The target was a terpene synthase N-terminal domain-containing protein from malvids.

Target sequence, possibly a single domain: MLVIAANDPVEKINLINSLCRLGVSYHFQAEIEVQLNHIFESQRHFGDDNYYDLYTVSLLFRVLRQHGYKMSCRNFNKFKNSDGKFNEILKNDAKGMLSLYEATHLRLHKEDILEEALAFSKAQLIKSLAENSFPRLAKQISNTLEYP

Starting antibody Fv, numbered sequentially along each chain: VH: DVQLQESGPSLVKPSQTLSLTCSVTGDFIYGQRWSWIRKFPGNRLEYMGFVFDERNIEYNPSLKSRISITRDTSKNQYYLDLNSVTTEDTATYYCANLFKDYWGQGTLVTVSA VL: DIVLTQSPATLSVTPGNSVSLSCRASQSVSYRLHWYQQKSHESPRLLIKYASYRASGIPSRFSGSGSGTDFTLSINSVETEDFGMYFCQQSYSKLFTFGGGTKLEIK

Predicted complex (target, then binder):
Amino acid sequence: MLVIAANDPVEKINLINSLCRLGVSYHFQAEIEVQLNHIFESQRHFGDDNYYDLYTVSLLFRVLRQHGYKMSCRNFNKFKNSDGKFNEILKNDAKGMLSLYEATHLRLHKEDILEEALAFSKAQLIKSLAENSFPRLAKQISNTLEYP
Amino acid sequence: DVQLQESGPSLVKPSQTLSLTCSVTGDFIYGQRWSWIRKFPGNRLEYMGFVFDERNIEYNPSLKSRISITRDTSKNQYYLDLNSVTTEDTATYYCANLFKDYWGQGTLVTVSA
Amino acid sequence: DIVLTQSPATLSVTPGNSVSLSCRASQSVSYRLHWYQQKSHESPRLLIKYASYRASGIPSRFSGSGSGTDFTLSINSVETEDFGMYFCQQSYSKLFTFGGGTKLEIK
Repeated sequence: MLVIAANDPVEKINLINSLCRLGVSYHFQAEIEVQLNHIFESQRHFGDDNYYDLYTVSLLFRVLRQHGYKMSCRNFNKFKNSDGKFNEILKNDAKGMLSLYEATHLRLHKEDILEEALAFSKAQLIKSLAENSFPRLAKQISNTLEYP
Repeated sequence: DVQLQESGPSLVKPSQTLSLTCSVTGDFIYGQRWSWIRKFPGNRLEYMGFVFDERNIEYNPSLKSRISITRDTSKNQYYLDLNSVTTEDTATYYCANLFKDYWGQGTLVTVSA
Repeated sequence: DIVLTQSPATLSVTPGNSVSLSCRASQSVSYRLHWYQQKSHESPRLLIKYASYRASGIPSRFSGSGSGTDFTLSINSVETEDFGMYFCQQSYSKLFTFGGGTKLEIK
């Protein structure tokens, strides 16, 4: 049995995400649940104080929501400008936007910020393919848009 | 491939404002937390503060009346202003992103009459 | 402010021997404690993150342990390149803080 012993919450989340995408997470289910609970409780304690980038905020949200934790949407507000819209400069953060787009599929009914995030991220990802802005990520972006 | 470079004066007179620029290449400064740290001649490190955006800025309480940290996302730069300096502000100043382990090379600033 | 107290202030060691450096926090910082090395005229270098996780490229002779308020950096078989300053840093609160440092010097 692989033991998830790292204390770095970002590296833990990335490993757990990888295990889920490879279809092998069931081998480690009890350990994953322990680690996710620790991460979730730490986010409740100082979630506003964790200034993670868009990629990391979105990944944490998605993985925790996928495992039944009631992650708040409030950490996405840091990526909106004063008029309440997602900042257009994020178009230059392809990995962050792809992560955001994936996270929006875990939204609950009436979570307006995630509906806005979906519209924003989808539009920017489609535009990036049309302009070939991120050629190394183009296949991943196209696949994710096709099979959400 | 990410580089942080401090720039600004190496000599500042007492009572003046110390102003430094951090130029970031290879990464996008918007949506990340950017810090200033200084090392005194006695090898003590001091965390000075950070900027995330215009509404999410925190300063070391010992500096709070004198410090300003700002950013310009269009230039991919962020800045330190330290007012009313004294010789006790002589230090090597670093820009950093501690979440990504990015550090500048550091710039020595001497405050001397 | 979360105060980090490092001890000893100076540690003299003969290369090949092992040492332990202590960092004590004024309140719990959970696992959000990191260790840096800084040699003269260099930027700080991250050694250990989140109490025990070795940063990329860091030799296995460096290890970290602890949680809450008491943390230890261990260096097995100190090499001449290891001499310099060592700092702990907490990321538990919004405002990060550094410890006062431990100077590791040749005996």

All structures and binding outcomes described here were predicted by a model, not measured.

## Design 1: heavy-chain Y30F/F99R, light-chain Y31T

Heavy-chain Tyr30 lay against target Phe79, Asn87, Ile89 and Leu90 and hydrogen-bonded to the Phe79 backbone. Heavy-chain Phe99 only grazed target Tyr51, and light-chain Tyr31 rested on target Asn7.

The predicted effect was positive, and this design became the parent. Phe30 kept the same neighbors without the hydrogen bond, while Thr31 scarcely reached Asn7. Arg99 contacted target Tyr52 and formed a salt bridge with Asp48. Light-chain Arg32 and Phe96 also gained contacts with target Asp49 and Asp48, respectively. A positive charge beside these acids plausibly helped, although no mutation was isolated.

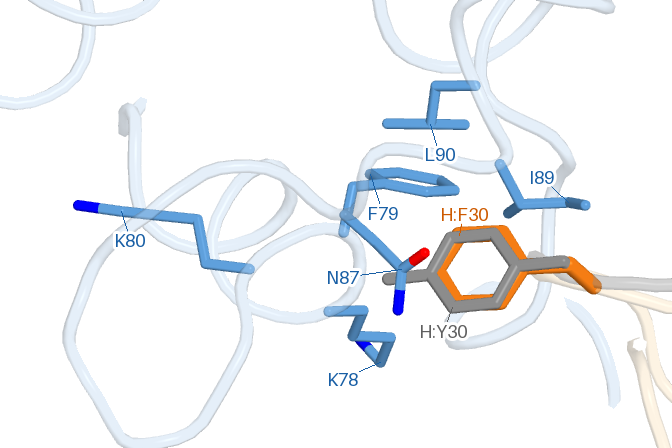
Heavy-chain Y30F near target Phe79, Asn87, Ile89 and Leu90, with the old side chain gray, the new one orange and target residues blue. The close-ups each come from a single predicted structure, whose polar contacts are dashed; the discussion ignores those that don't recur across predictions.

## Design 2: heavy-chain G31K

Gly31, in CDR-H1, made glancing contact with target Tyr52, Asp53 and Phe79. Lysine was predicted to be severely damaging, and the parent was kept. The model could not place the antibody reliably, perhaps because a long side chain had no room there.

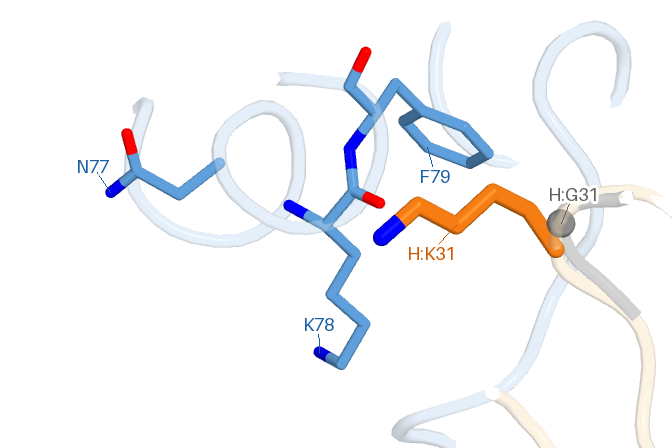
Heavy-chain G31K laid onto the parent's pose, with target Asn77, Lys78 and Phe79.

## Design 3: heavy-chain R33Q

In the parent, Arg33 touched target Tyr51 and formed a salt bridge with Asp48. The mutation was computed to be favorable and was carried forward.

Gln33 gave up the salt bridge but stayed against Tyr51. New hydrogen bonds joined heavy-chain Asn56 to target Tyr51 and light-chain Ser52 to target Asn7. With heavy-chain Arg99 already near Asp48, the charge at position 33 may have been redundant, and a smaller neutral residue may have let the surfaces settle together.

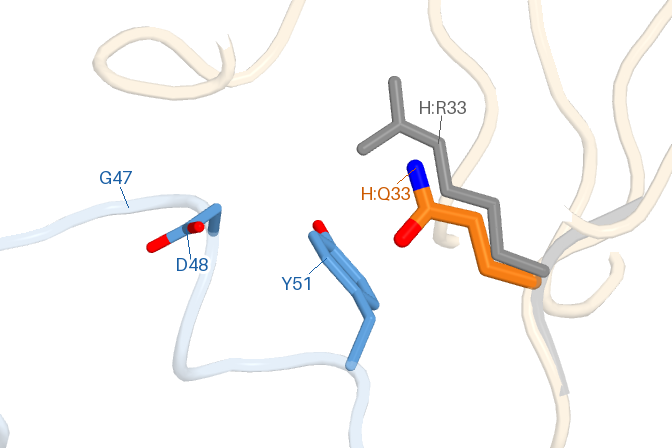
Heavy-chain R33Q with target Gly47, Asp48 and Tyr51.

## Design 4: heavy-chain F28S/R99N, light-chain Y53T

Heavy-chain Phe28 contacted target Asn92. Heavy-chain Arg99 lay along target Asp48, Tyr51 and Tyr52, hydrogen-bonding to the backbone of Asp48 and Tyr51. Light-chain Tyr53 covered target Ala6, Asp8 and Glu11.

Together the mutations were predicted to be tolerated, with no clear gain, so the parent stayed. Ser28 only brushed target Ile89, but Asn99 kept the Tyr51 backbone bond and Thr53 made one to the backbone of target Asn7. These polar contacts may have offset the lost packing.

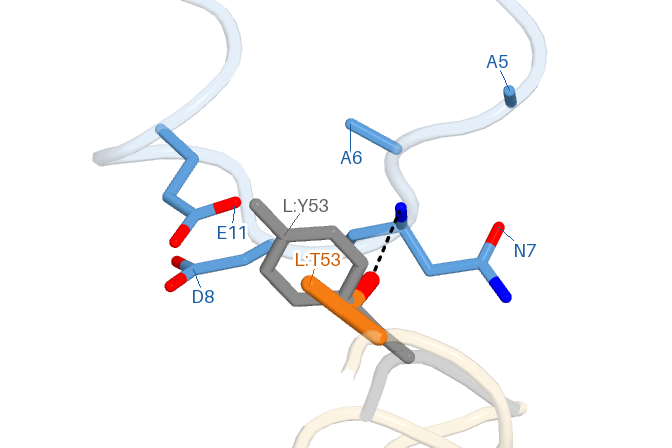
Light-chain Y53T with target Ala6, Asn7, Asp8 and Glu11.

## Design 5: heavy-chain Q33F

Gln33 sat against target Tyr51. With phenylalanine there, the design was far less likely to bind, by the model, and was dropped. No dependable bound structure emerged. Since arginine and glutamine had both been accommodated, the site probably suited a flexible polar chain better than a rigid ring.

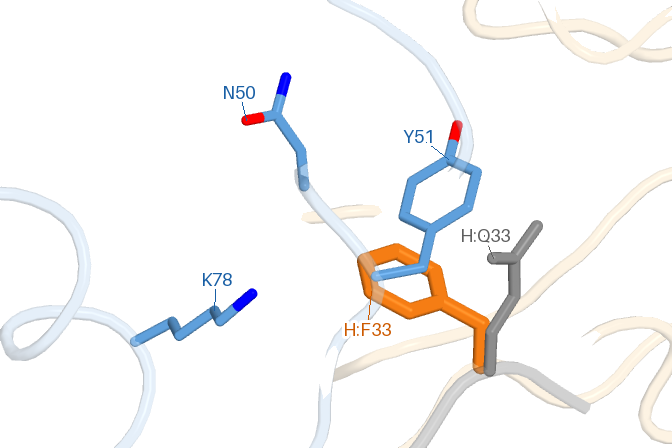
Heavy-chain Q33F with target Asn50, Tyr51 and Lys78.

## Design 6: heavy-chain F28L/N56L, light-chain R32L

Heavy-chain Phe28 touched target Asn92, and heavy-chain Asn56 hydrogen-bonded to target Tyr51. Light-chain Arg32 lay against target Phe46 and formed salt bridges with Asp48 and Asp49.

The combination had a strongly negative predicted effect and was not kept. The binding arrangement became uncertain. Leucine could supply neither the hydrogen bond nor the salt bridges, a likely cause, though each mutation's share remained unknown.

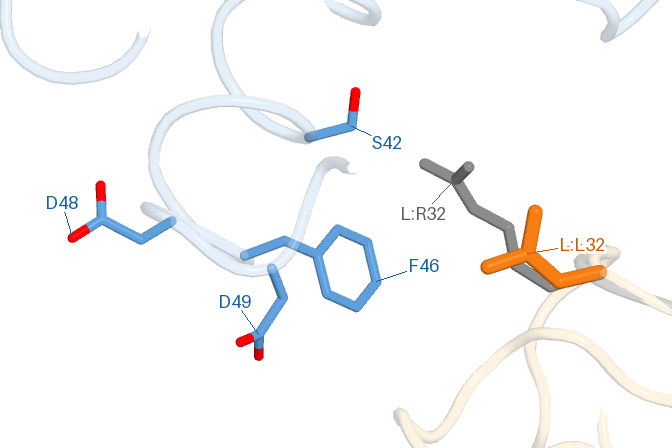
Light-chain R32L with target Ser42, Phe46, Asp48 and Asp49.

## Design 7: heavy-chain F50Y, light-chain Y50F/S52D

Heavy-chain Phe50 contacted target Tyr51. Light-chain Tyr50 covered target Asn7, Asp8 and Pro9, and light-chain Ser52 hydrogen-bonded to Asn7.

This set was computed to be unfavorable, leaving the parent in place. The new heavy-chain tyrosine hydrogen-bonded to target Asn50, and both light-chain replacements preserved the earlier interactions, so the contacts did not explain the decline. One possibility was that Asp52 brought unwelcome negative charge toward target Asp8 and Glu11.

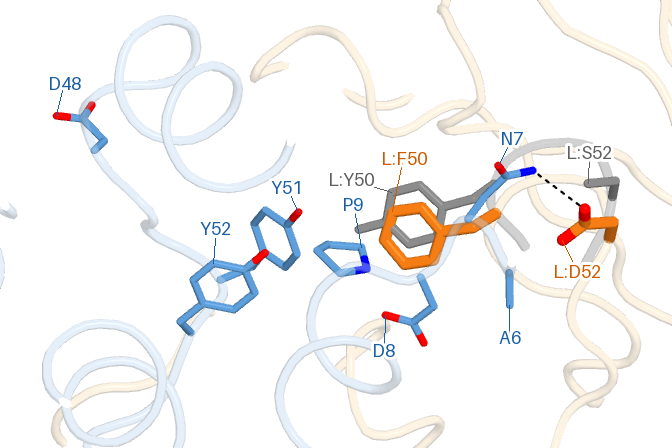
Light-chain Y50F/S52D with target Ala6, Asn7, Asp8 and Pro9.

## Design 8: heavy-chain R99T

Arg99 reached from CDR-H3 to target Tyr52 and the backbone of Asp48 and Tyr51. Threonine was predicted to be damaging and was not adopted. It made no lasting contact with the target. Its short, branched side chain probably could not reach the backbone that asparagine had still engaged in design 4.

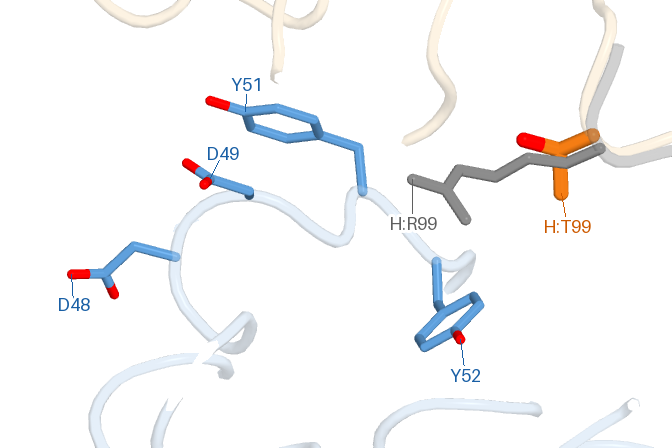
Heavy-chain R99T with target Asp48, Asp49, Tyr51 and Tyr52.

## Design 9: heavy-chain F52V/R55N, light-chain Y50W

Heavy-chain Phe52 touched target Tyr51 and Lys78, whereas heavy-chain Arg55 had no consistent target partner. Light-chain Tyr50 lay across target Asn7, Asp8 and Pro9, with a backbone hydrogen bond to Asn7.

By the model, this design was more likely to bind, and it became the parent. Val52 retained only Tyr51, Trp50 retained only Pro9, and Asn55 stayed unengaged. Heavy-chain Gly31 gained a backbone hydrogen bond to target Lys78, and heavy-chain Gln32 met target Asp53. Against that, heavy-chain Asp27 approached the like-charged Asp53, and the hydrogen bonds gained in design 3 disappeared. The smaller valine may have let CDR-H1 move closer, but the mutations were not tested separately.

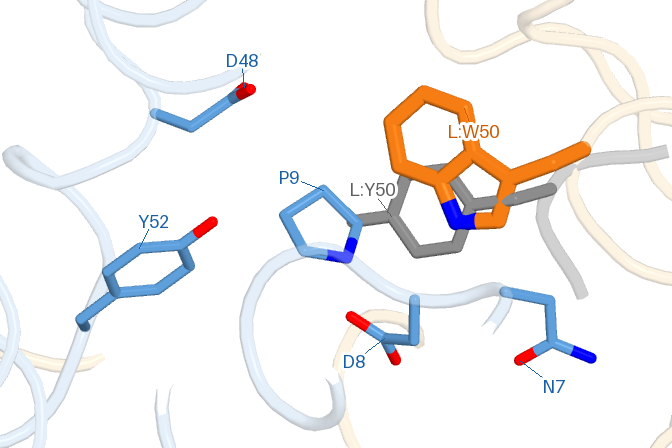
Light-chain Y50W with target Asn7, Asp8 and Pro9.

## Design 10: heavy-chain F28M/F30L, light-chain Y53W

Heavy-chain Phe28 now touched target Asp93, while heavy-chain Phe30 sat among target Phe79, Asn87, Ile89 and Leu90. Light-chain Tyr53 contacted target Asn7.

The predicted effect was negative, and the parent was retained. Leu30 lost Ile89, Met28 added Ile89 and Leu90, and Trp53 shifted to target Ala5 and Ala6. Leucine may have filled the hydrophobic patch less well, or tryptophan may have been too bulky.

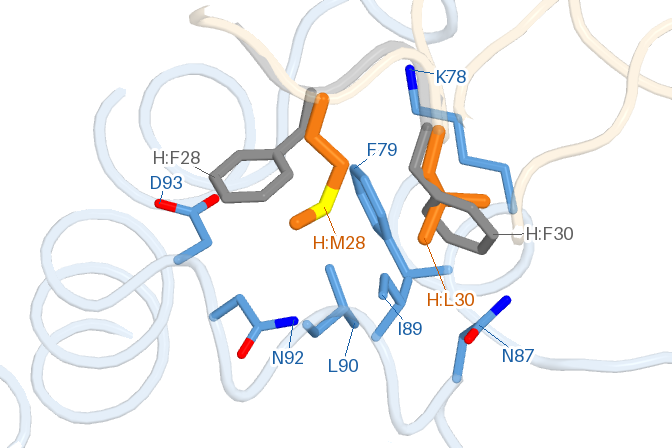
Heavy-chain F28M/F30L with target Phe79, Asn87, Ile89, Leu90 and Asp93.

## Design 11: heavy-chain N56G

Asn56, in CDR-H2, by now only skimmed target Asn50 and Tyr51. Glycine was computed to be highly unfavorable and was discarded. It had no stable target contact, and light-chain Tyr53 lost target Asn7. Such small changes did not account for the outcome, though added backbone flexibility may have unsettled the loop.

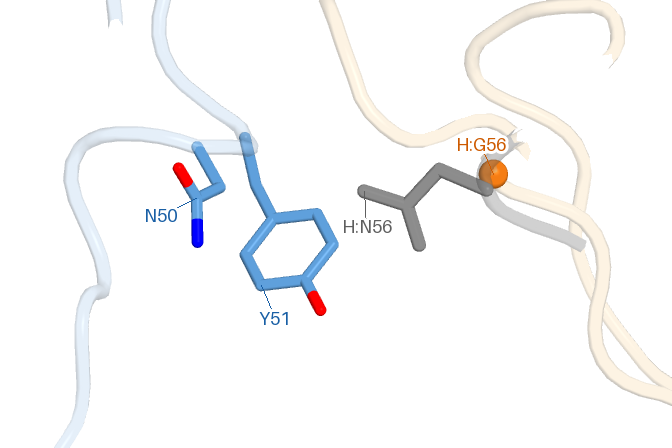
Heavy-chain N56G with target Asn50 and Tyr51.

## Design 12: heavy-chain Q32M

Gln32 rested against target Asp53. The predicted effect of methionine was roughly neutral, and the parent stood. Met32 kept that contact and added target Tyr52, but heavy-chain Lys100 lost its salt bridge to Asp53. The gain and loss may have canceled.

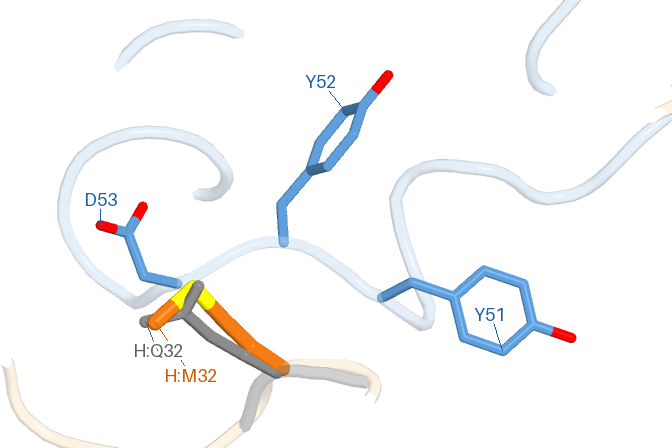
Heavy-chain Q32M with target Tyr51, Tyr52 and Asp53.

## Design 13: heavy-chain R99G

In this parent, Arg99 formed a salt bridge with target Asp48 and touched Tyr51. Removing its side chain made binding much less likely, by the model, so arginine stayed. The variant had no reliable placement on the target. As with threonine, losing polar contact probably mattered, and glycine may also have loosened CDR-H3.

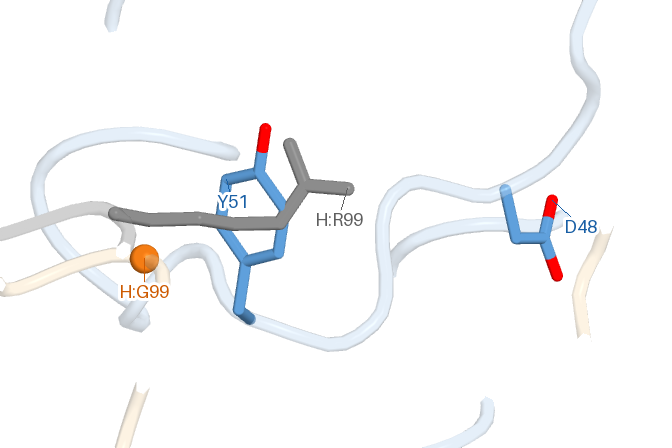
Heavy-chain R99G with target Asp48 and Tyr51.

## Design 14: light-chain Y53A

Tyr53, in CDR-L2, leaned on target Asn7. Alanine was predicted to be advantageous, and this design became the parent.

Ala53 hardly touched Asn7. However, light-chain Trp50 now spanned target Asn7, Asp8 and Pro9, and both its backbone and light-chain Ser52 hydrogen-bonded to Asn7. Less bulk may have let the loop seat better, consistent with threonine at position 53 in a tolerated combination and tryptophan in a damaging one.

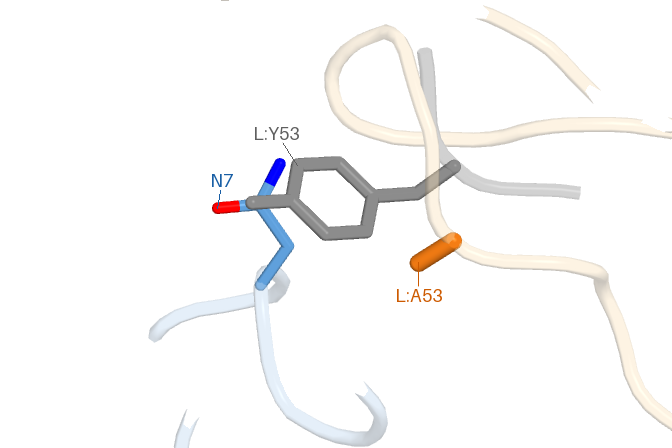
Light-chain Y53A with target Asn7.

## Design 15: light-chain R32A

Arg32, in CDR-L1, hydrogen-bonded to target Ser42, lay against Phe46 and formed a salt bridge with Asp48. The mutation was predicted to be very damaging and was not carried forward.

Ala32 held none of those contacts, and heavy-chain Arg99 also lost its Asp48 salt bridge. Light-chain Lys94 gained target Tyr51 and heavy-chain Asp27 left target Asp53, evidently without compensating. Arg32 appeared to anchor this region, in keeping with design 6, where leucine had replaced it.

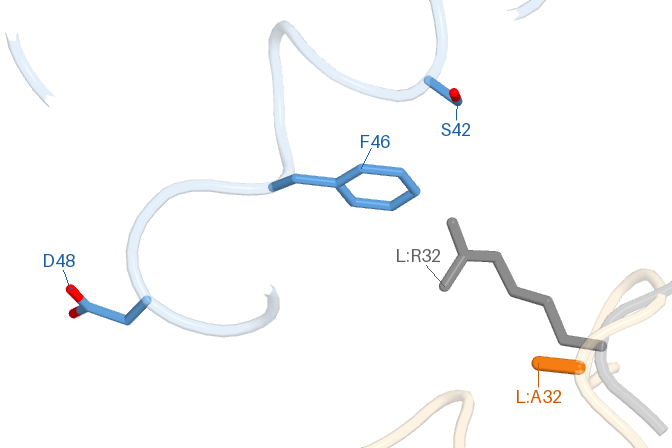
Light-chain R32A with target Ser42, Phe46 and Asp48.

## The resulting design

Design 14 was the best overall, combining heavy-chain Y30F/R33Q/F52V/R55N/F99R with light-chain Y31T/Y50W/Y53A. By the model, it was far more likely to bind than the starting antibody, and its interface was predicted with confidence.

Final sequence: VH: DVQLQESGPSLVKPSQTLSLTCSVTGDFIFGQQWSWIRKFPGNRLEYMGFVVDENNIEYNPSLKSRISITRDTSKNQYYLDLNSVTTEDTATYYCANLRKDYWGQGTLVTVSA VL: DIVLTQSPATLSVTPGNSVSLSCRASQSVSTRLHWYQQKSHESPRLLIKWASARASGIPSRFSGSGSGTDFTLSINSVETEDFGMYFCQQSYSKLFTFGGGTKLEIK

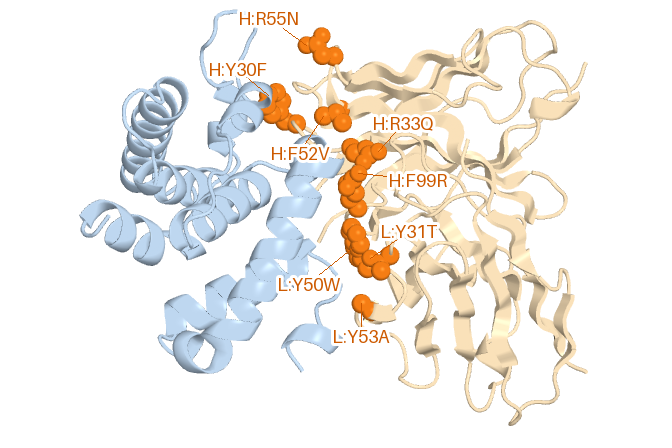
The final complex, with the target pale blue, the antibody pale orange and side chains that differ from the start as orange spheres.

## What the predictions favored

The predictions favored long, positively charged side chains facing target Asp48. Single mutations supported both light-chain Arg32 and heavy-chain Arg99, although asparagine at 99 was tolerated in one combination. Untested salt bridges also joined heavy-chain Lys100 to target Asp53 and light-chain Lys49 to target Asp8 and Glu11.

Around these charges, the favored design placed aromatic rings on nonpolar surfaces: heavy-chain Phe30 on target Phe79, Ile89 and Leu90, heavy-chain Phe50 on target Tyr51, light-chain Trp50 on target Pro9, and light-chain Tyr92 on target Phe46. None was tested alone. Direct comparisons favored glycine at heavy-chain 31, neutral polar glutamine at heavy-chain 33, and small alanine at light-chain 53.

The predictions argued against lysine at heavy-chain 31, phenylalanine at heavy-chain 33, glycine at heavy-chain 56, and trimming either key arginine until it no longer reached the target. Visible contacts were an imperfect guide: giving up the heavy-chain Arg33 salt bridge improved predicted binding, while removing the lightly engaged heavy-chain Asn56 side chain sharply reduced it.